# A nanobody against a C6 finger domain protein, mutation by mutation

Target, C6 finger domain protein from leotiomyceta (the sequence may be one domain of it): MINVNRSLFKLAFTNPCLMHASLAVALTYDRYLNTSSSSPRSLEECYHWSQSTALFNKKLREPVKTQDKDPIWGTAAALAVLTFSSPDAYRPEDSWPLKTGDDHLDWVSMISGKMSLWNMVDPLRNDSLFRVMAVTIAQMQAPLPDVGVEGIPEALASICQLNQTSTSESPYFYAAHAVSQILYLPDSEVTTGQTQLFTHRIEGPFKELLLSRDPVALLLLYIWYRKAGRSIWWVELRARVECPAICLYLQRYHADDVAVHALLQSDITIR

Starting binder, a nanobody numbered sequentially along its chain: QVQLQESGGGLVQPGGSLRLSCAASGTNFRYSTLGWYRQAPGKERELVASIPRSGHRNYAESVEGRFTISRDNVKNTLYLQMNSLKPEDTAMYYCRDFSSGSWGQGTQVTVSS

Here is the predicted structure of the unmutated complex.
């Protein structure tokens, strides 16, 4: 990976959109290392993020040349990290799902936008700097079951109303399976690709459940945050705020929901 | 199979009120999260209000204070009381069972002077 990082660094020096995105991510990671609580982005982080977005959008309005494919993909991936690591508040009390409105979960749209570039740039093409990520991509795109509940903890399948005949017609189906793939792994064995199996499968009906503050969907996201956030630094930045916010929401507005609280307190949410 | 049927739409003057109903069948209604969406011509559908099984109500900012969502788990019926209606509220209103992913056919609400 040292040779890939060196090549990526050289590529950034000739591609301003990638340079700004890389600097924003590096500053975000530095802030992550130096704080244990949510804190605002610095003006320098915001500057680089804004510049990267503007330059990236300009580049996408032009025909994409072969030499632009790696910078475009690298920038899109970095912008997805920046969006995901930017919770809508710094205190749980001010955060979605406690905060009202319907303009939340912008990271879902960012991931969809990143993946829509796949066919244009082909990150696994033979001359791509990103070929070394083939294992990560395979994990992110791993097939989930077509039917049934094998691999899902019984209590989780039950609260999602999933059984042996359930399919993707249930809005909980893919989310429940994707979360269950990492639950029993040691934290040291949870990879970025495995965590992305969840985030790359929740567009559509499950996102609608989250926006509606459905307690079962919130619980699935909470369980995923608690697991993935221990292994993936940019997930932890959002989880620091949204996990307590989800917990407060469920305690405040669903206090009498025995099944939800049993799972919230259970060994499935192992720390 | 889940069936959702809306009613109660119509033409109303600004400042007026309407009450929408959504009758549900074939669903596990009391355990479902339910809500209302609306779609104005040429616009995307937007969430108006939702009510999970606990009964805790959630609203879009544009309707908070004016609209009230409620549910009757005995009659399997979802309601939307719309007060202080504005021309911007003109849209097709859809009932949604989030837990099954089902939609109603919609009921038209028109607010014009």
């Amino acid at each position: 990976m040292i040779n890939v990082n060196r090549s990526l660094f050289k590529l950034a020096f000739t591609n301003p959109c990638l340079m700004h995105a890389s600097l924003a991510v590096a500053l975000t990671y530095d802030r992550y290392l130096n704080t244990s609580s949510s804190s605002p982005r610095s003006l320098e982080e915001c500057y680089h993020w804004s510049q990267s977005t503007a330059l990236f959008n300009k580049k996408l309005r032009e025909p994409v040349k072969t030499q632009d494919k790696d910078p475009i993909w690298g920038t899109a991936a970095a912008l997805a990290v920046l969006t995901f690591s930017s919770p809508d508040a710094y205190r749980p009390e001010d955060s979605w799902p406690l905060k009202t409105g319907d303009d939340h979960l912008d990271w879902v749209s960012m991931i969809s936008g990143k993946m829509s570039l796949w066919n244009m740039v082909d990150p696994l093409r033979n001359d791509s700097l990103f070929r070394v990520m083939a294992v990560t991509i395979a994990q992110m795109q791993a097939p989930l079951p077509d039917v049934g509940v094998e691999g899902i903890p019984e209590a989780l399948a039950s609260i999602c109303q999933l059984n042996q005949t359930s399919t993707s017609e249930s809005p909980y189906f893919y989310a429940a399976h994707a979360v269950s793939q990492i639950l029993y792994l040691p934290d040291s064995e949870v990879t970025t690709g495995q965590t992305q199996l969840f985030t790359h499968r929740i567009e559509g009906p499950f996102k609608e459940l989250l926006l509606s503050r459905d307690p079962v969907a919130l619980l699935l996201l909470y369980i995923w945050y608690r697991k993935a956030g221990r292994s993936i630094w940019w997930v932890e930045l959002r989880a620091r705020v949204e996990c307590p916010a989800i917990c407060l929401y469920l305690q405040r507005y669903h206090a009498d929901d025995v099944a939800v609280h049993a799972l919230l307190q259970s060994d499935i949410t192992i720390r | 199979q889940v069936q959702l049927q809306e009613s109660g739409g119509g033409l109303v003057q600004p400042g007026g009120s309407l009450r929408l109903s959504c009758a549900a069948s074939g669903t596990n209604f009391r355990y479902s999260t339910l809500g209302w969406y609306r779609q104005a011509p040429g616009k995307e559908r937007e969430l108006v209000a939702s009510i999970p099984r606990s009964g805790h109500r959630n609203y879009a900012e544009s309707v908070e204070g004016r609209f009230t969502i409620s549910r009757d788990n005995v009659k399997n019926t979802l309601y939307l009381q719309m007060n202080s209606l504005k021309p911007e509220d003109t849209a097709m209103y859809y009932c949604r069972d989030f837990s099954s992913g089902s939609w109603g056919q919609g009921t038209q609400v028109t607010v014009s002077s």

Every structure here is a computer model, and every verdict on binding comes from scoring the interfaces in such models, not from a laboratory measurement.

## 1. T33K

The first mutant replaces Thr33, in CDR1 of the binder, with lysine. It is expected to be a much weaker binder than the starting design, which remains the reference.

In the reference, Thr33 hydrogen-bonds to the target's Asp214, a loop residue, and rests against it. For the lysine version the model finds no trustworthy placement, so there are no new contacts to read. Opposite charges attract, so a lysine facing an aspartate might look promising. The likely problem is size: a long side chain probably does not fit where a small threonine sits close against the target.

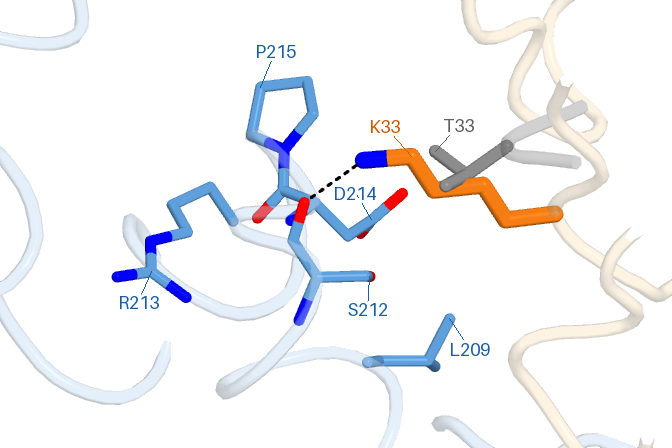
T33K, with the old side chain in gray, the new one in orange and target residues, including Asp214, Ser212 and Pro215, in blue. In every panel, a dashed line is a polar contact in that particular model; the description keeps to bonds found in a majority of the models.

## 2. T33N + F98Y

This mutant changes Thr33 again, now to asparagine, and also turns Phe98 of CDR3 into tyrosine. The predicted effect is strongly negative, and the reference stays as it was.

Thr33 has the contacts with Asp214 described above. Phe98 lies against Glu208, Leu209 and Ser212 on a target helix. The mutant's pose is too uncertain to show what replaces either set. Tyrosine is phenylalanine plus a polar hydroxyl, which may suit the neighborhood of Leu209 poorly, but the two mutations came together and the blame cannot be divided between them.

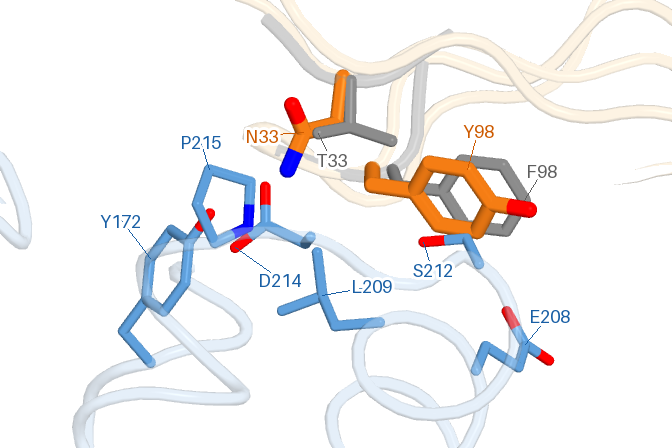
T33N and F98Y laid onto the earlier design's pose, near target residues Asp214, Glu208, Leu209 and Ser212.

## 3. N28L

Here Asn28, in CDR1, becomes leucine. By the score the mutant is far inferior to the reference, so the mutation is dropped.

Asn28 makes a hydrogen bond to Gln161, a polar residue in a target loop. Leucine is similar in size, but its side chain cannot hydrogen-bond at all. Losing that polar match is a plausible reason for the drop, though the model gives no dependable pose in which to check it.

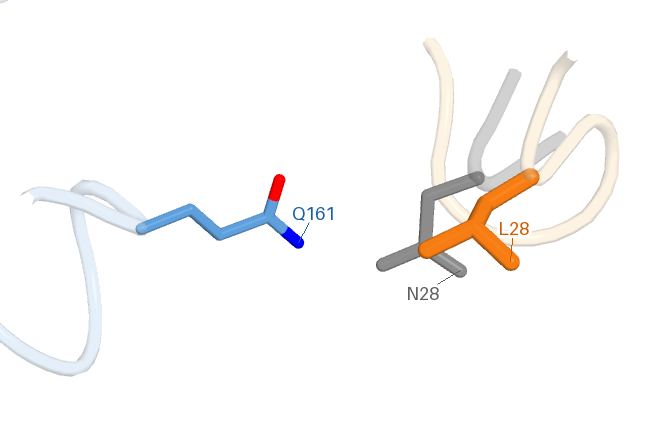
N28L beside target residue Gln161.

## 4. Y31N

Tyr31, also in CDR1, is exchanged for asparagine. This mutant is superior by the score, and Y31N is carried forward into a new reference.

The contacts say little about why. In the old reference Tyr31 only grazes the target's Gln161, and Asn31 has no lasting contact with the target. What can be said is that the large aromatic ring was contributing little at this spot, so there was not much to lose. The source of the gain stays unexplained.

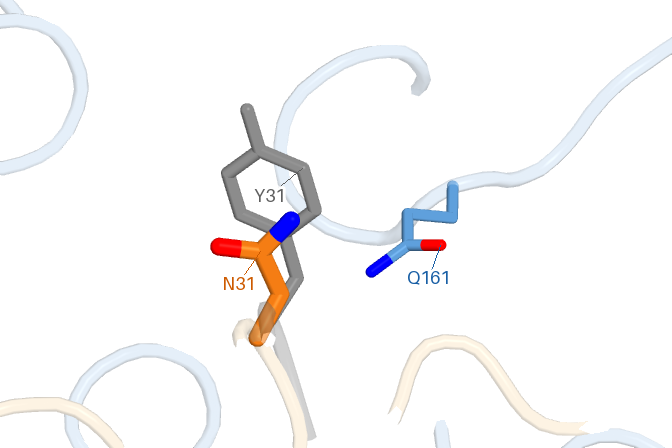
Y31N near target residue Gln161.

## 5. P52Q

Pro52, in CDR2, becomes glutamine. The predicted effect is close to nil, and the reference does not change.

The result is instructive because the contacts do change. Pro52 simply rests against the target's His254. Gln52 keeps that contact, adds Arg213 and Pro215, and forms hydrogen bonds to Tyr249 and to the backbone of Ser212. Meanwhile Glu61, in the binder's framework, loses its contact with Gly101 of the target. A longer list of contacts does not guarantee a better predicted binder; perhaps the new polar bonds merely repay the cost of holding a flexible side chain in place.

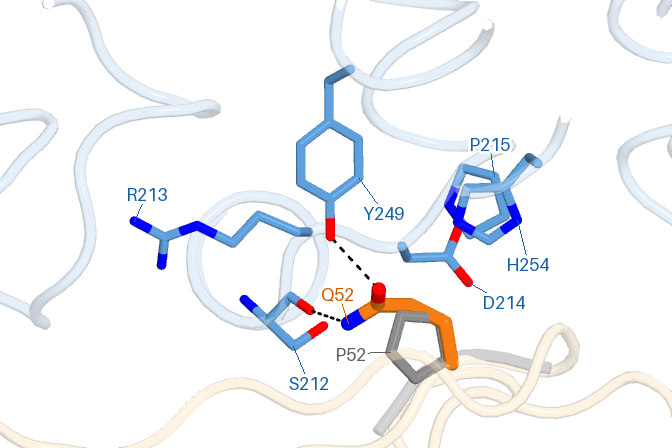
P52Q among target residues Ser212, Arg213, Pro215, Tyr249 and His254.

## 6. S99D

Ser99, in CDR3, is replaced by aspartate. The mutant is expected to be a far weaker binder, and the reference is kept.

Ser99 has only glancing contact with Pro171, Tyr172, Leu209 and Asp214 of the target. The new side chain is not much larger, but it carries a negative charge. With Asp214 already nearby, repulsion between like charges is a reasonable inference. The model offers no reliable pose for the mutant, so the repulsion cannot be seen directly.

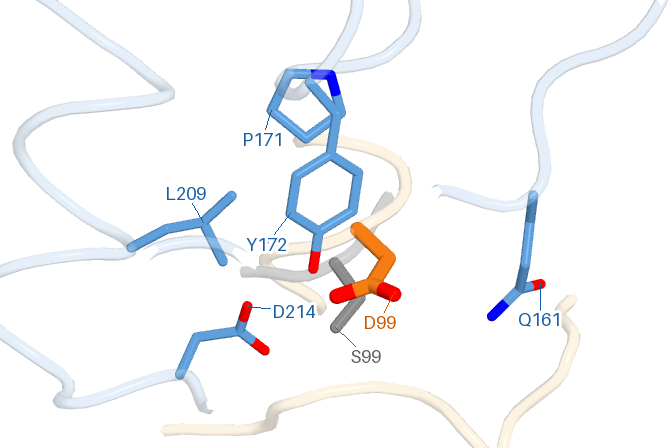
S99D near target residues Pro171, Tyr172, Leu209 and Asp214.

## 7. R53Y + N58S

Two CDR2 residues change at once: Arg53 to tyrosine and Asn58 to serine. By the score this mutant falls far below the reference, and neither mutation is kept.

Arg53 forms a salt bridge with the target's Asp257, while Asn58 lies against Arg213. Tyrosine has no positive charge to offer Asp257, and serine is smaller than asparagine, so both contacts could suffer. The loss of the salt bridge is the more obvious suspect, but the pair was never separated and the mutant's pose is unreliable.

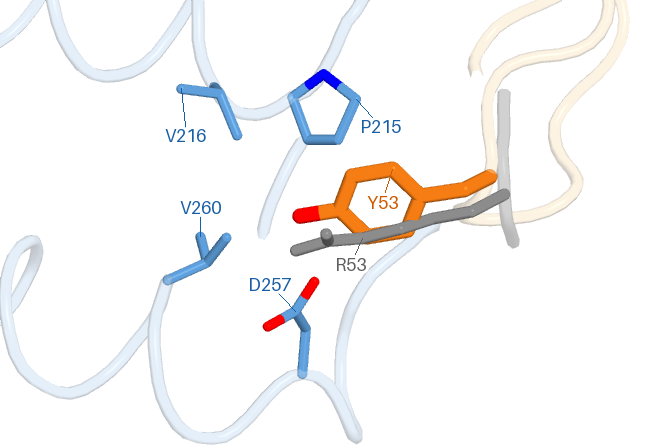
R53Y laid onto the earlier design's pose, near target residues Asp257, Pro215, Val216 and Val260.

## 8. S32N + P52T

This mutant joins a CDR1 mutation, Ser32 to asparagine, with a CDR2 mutation, Pro52 to threonine. The predicted effect is positive, and both mutations pass into the new reference.

Ser32 has no steady partner on the target, whereas Asn32 hydrogen-bonds to Gln161. Thr52 keeps Pro52's contact with His254, adds a hydrogen bond to it, and also touches Pro215. Elsewhere, His56 gains a hydrogen bond to Tyr249 and Ser99 settles against Tyr172, while Ser50 loses its bond to the backbone of Ser212 and Glu61 its contact with Gly101. Small polar side chains seem to suit this polar stretch of the target, but the gain belongs to the pair, not to either mutation alone.

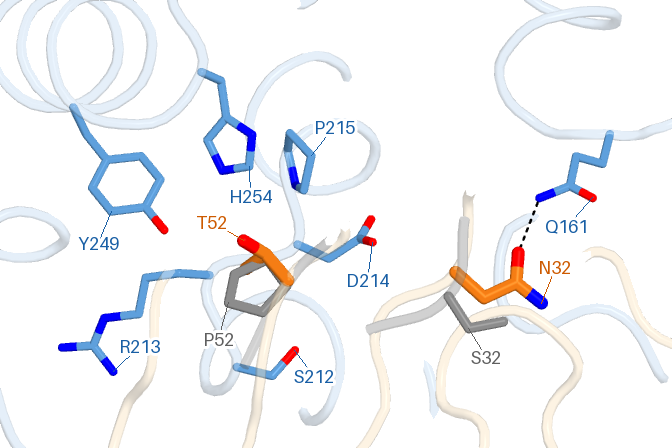
S32N and P52T near target residues Gln161, Pro215, Tyr249 and His254.

## 9. N58I

Asn58, in CDR2, becomes isoleucine. The mutant is superior by the score and becomes the new reference, with N58I added to the mutations already carried.

Asn58 by now has only loose contact with Thr100, Gly101, Leu211 and Arg213 of the target. Ile58 sits firmly against Ser212 and Arg213. A likely reason is that a bulkier, nonpolar side chain fills this space better than an asparagine that was making no firm polar bond. The gain comes despite some costs: Ser50 and Thr52 lose their contacts with Ser212 and Pro215, and Glu61 now lies near the target's Asp102, which has the same charge.

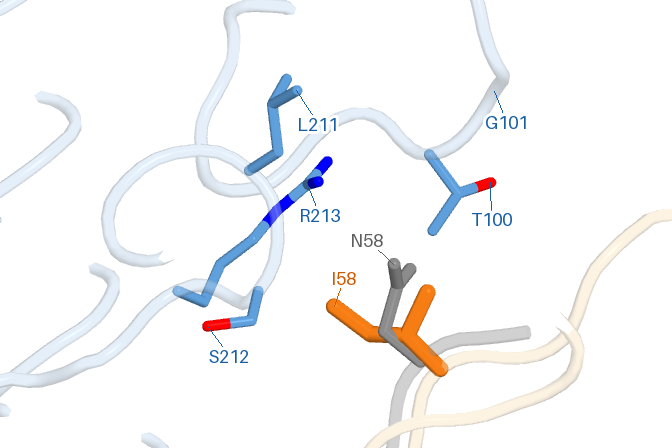
N58I near target residues Thr100, Gly101, Leu211, Ser212 and Arg213.

## 10. S100N

Ser100, in CDR3, is changed to asparagine. The mutant scores about level with the reference, which stays in place.

Before and after, residue 100 makes only slight contact with Glu169 and Pro171 in a target loop. One small polar side chain has replaced another at the margin of the interface, so a negligible predicted effect is what the contacts would suggest.

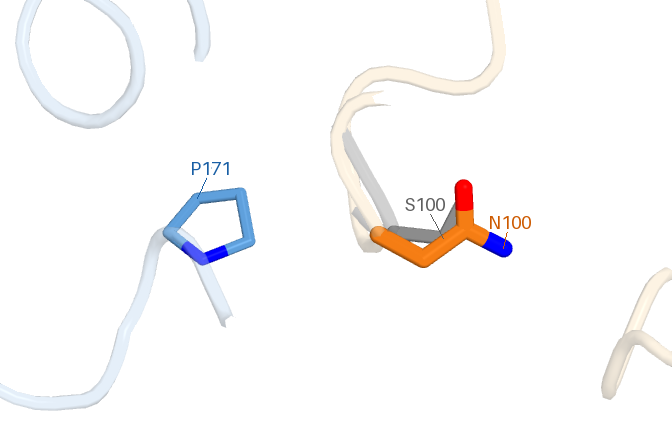
S100N near target residue Pro171.

## 11. R53K + G101V

Arg53 becomes lysine, and Gly101 of CDR3 becomes valine. This mutant is predicted to bind far more weakly, and the reference is retained.

Lys53 keeps the salt bridge with Asp257 but loses Arg53's contact with Pro215. Val101 presses on Glu169 and Pro205, where the binder's glycine had only brushed Pro171. Around them, Asn28 loses its packing against Gln161, Ile58 against Ser212 and Ser99 against Tyr172, while Glu61 gains contact with Asp102. The added bulk at 101 may have shifted the loop, but the shorter lysine could also matter, and the data cannot choose between them. They do show that keeping the salt bridge is not enough by itself.

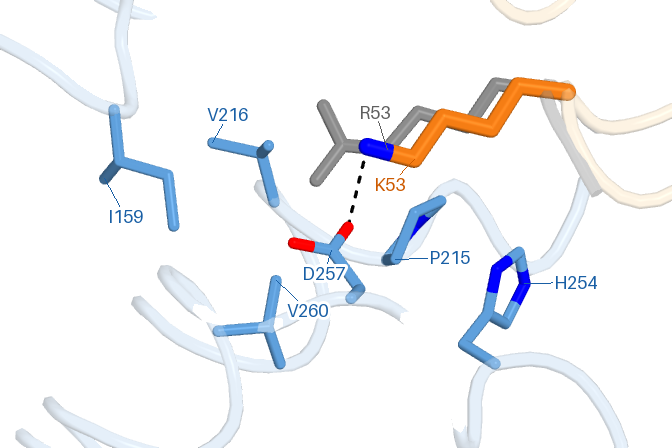
R53K near target residues Asp257, Pro215, Val216 and His254.

## 12. S99Y

Ser99 is changed once more, this time to tyrosine. It is expected to be a weaker binder than the reference, so serine stays.

In the current reference Ser99 hydrogen-bonds to Tyr172 and rests against it. Tyr99 reaches further, touching Gln161, Ser170, Pro171 and Tyr172 and hydrogen-bonding to the backbone of Gln161. Yet Phe98 loses its contact with Ser212, and Ser54 its bond to the backbone of Tyr253. The bulky ring probably gains its own contacts by disturbing its neighbors'.

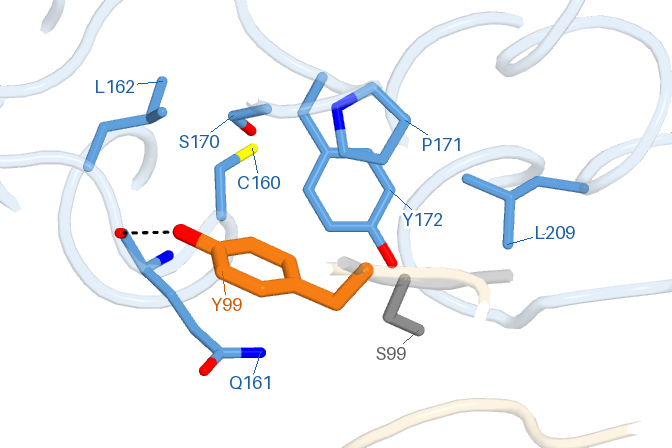
S99Y near target residues Gln161, Ser170, Pro171 and Tyr172.

## 13. F98H + S99K

Neighboring CDR3 residues change together: Phe98 to histidine and Ser99 to lysine. The predicted effect is strongly negative, and the reference holds.

His98 touches only Leu209, having given up Glu208 and Ser212. Lys99 swaps Tyr172 for Gln161, bonding to it and packing against it. In the same model, Asn28 and Asn32 both lose their hydrogen bonds to Gln161. Histidine is smaller and more polar than phenylalanine, which may explain the thinner contact with the helix, but the share of each mutation is unknown.

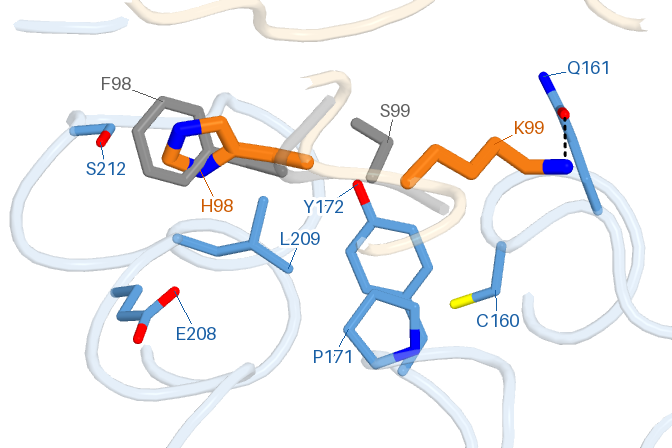
F98H and S99K near target residues Gln161, Tyr172, Glu208, Leu209 and Ser212.

## 14. S50W

Ser50, in CDR2, becomes tryptophan. By the score the mutant is far inferior, and the mutation is discarded.

Ser50 makes only light contact with the target's Ser212, so little seems to be lost by removing it. The difficulty is more likely what arrives: tryptophan is the largest side chain, and the space beside this helix may not hold it. No trustworthy pose emerges for the mutant.

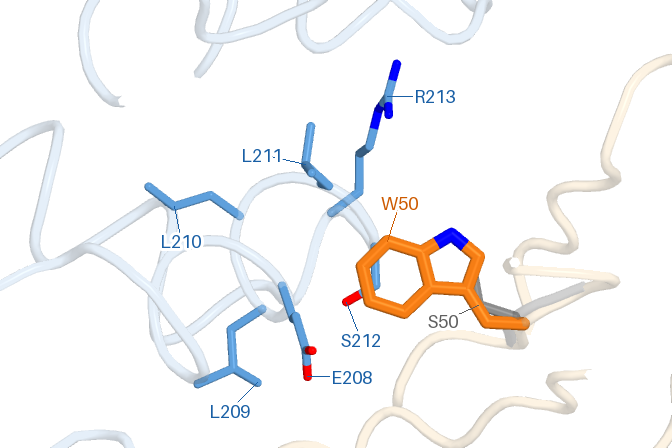
S50W laid onto the earlier design's pose, near target residues Leu209, Leu211, Ser212 and Arg213.

## 15. F98W

Phe98 is replaced by tryptophan, alone this time. The mutant is expected to be a much weaker binder, and phenylalanine stays.

Phe98 rests on Glu208, Leu209 and Ser212. Tryptophan is also aromatic and largely nonpolar, so those qualities alone do not satisfy the position. Its greater size is the probable obstacle, although the uncertain pose leaves this unconfirmed.

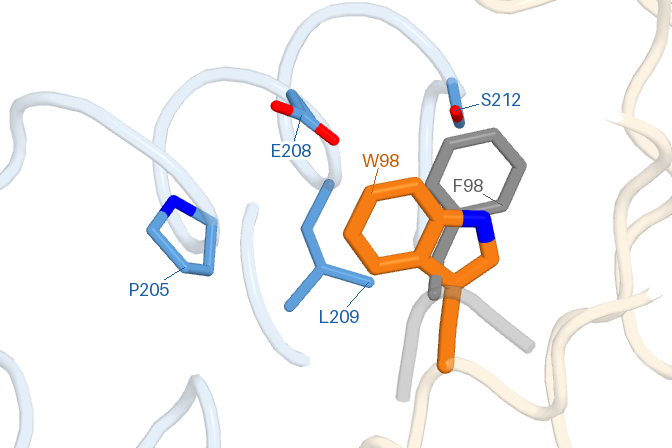
F98W near target residues Pro205, Glu208, Leu209 and Ser212.

## 16. S54A

Ser54, in CDR2, becomes alanine. The predicted effect is negligible, and the reference is unchanged.

Ser54 hydrogen-bonds to His254 and to the backbone of Tyr253. Ala54 can do neither, yet it still rests against His254. The score therefore appears to place little weight on these two bonds, perhaps because the retained packing matters as much.

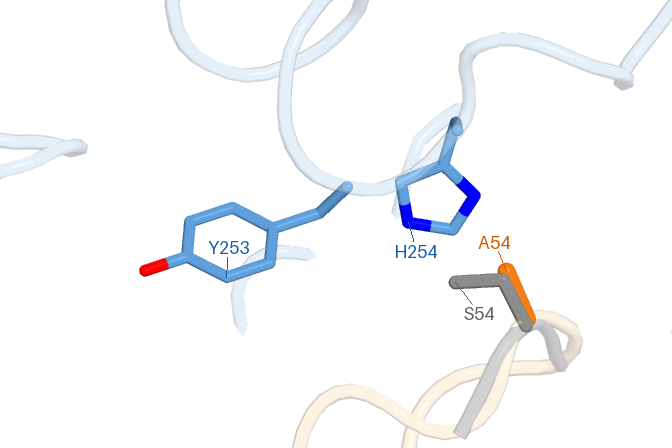
S54A near target residues Tyr253 and His254.

## The resulting design

The overall best is the N58I mutant, which carries Y31N, S32N, P52T and N58I. By the score it is far superior to the starting design, and its modelled interface is confident.

Best design: QVQLQESGGGLVQPGGSLRLSCAASGTNFRNNTLGWYRQAPGKERELVASITRSGHRIYAESVEGRFTISRDNVKNTLYLQMNSLKPEDTAMYYCRDFSSGSWGQGTQVTVSS

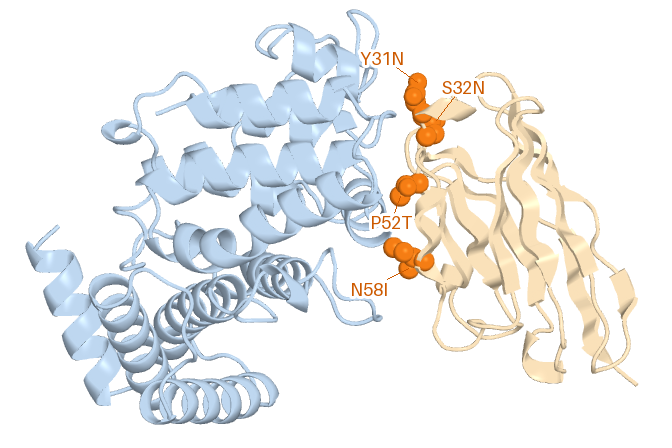
The whole final complex, with the target in pale blue, the binder in pale orange and the side chains that differ from the start as orange spheres.

## What this target wants from a binder

The predictions favor a binder that meets the target with small polar side chains from CDR1, a positive charge and a nonpolar contact from CDR2, and a phenylalanine from CDR3.

In CDR1, position 28 wants a side chain that can hydrogen-bond to Gln161; leucine alone is predicted to be very costly. Position 33 favors the compact threonine beside Asp214. Lysine fails there in the models, and asparagine does too, though only alongside F98Y. Asparagine at 31 is favored over tyrosine for reasons the contacts do not reveal. Asparagine at 32 finds Gln161, but was tested only together with P52T.

In CDR2, the best design keeps Arg53, which pairs with Asp257 and touches Pro215. Both replacements came with a second mutation, so its importance is likely but not isolated. Position 58 rewards isoleucine against Ser212 and Arg213. Position 50 should stay small, at least not tryptophan. Positions 52 and 54 are more forgiving: glutamine at 52 and alanine at 54 change almost nothing.

In CDR3, Phe98 against Glu208, Leu209 and Ser212 is the choice to protect. Tryptophan fails by itself, while tyrosine and histidine fail in company. Serine suits position 99 next to Tyr172; aspartate is predicted to be far worse and tyrosine plainly worse. Position 100 tolerates asparagine.

Above all, the predictions warn against added bulk where the fit is close, and against adding negative charge near Asp214. They also advise caution in counting contacts: Gln52 and Tyr99 both gain them, and neither improves the design.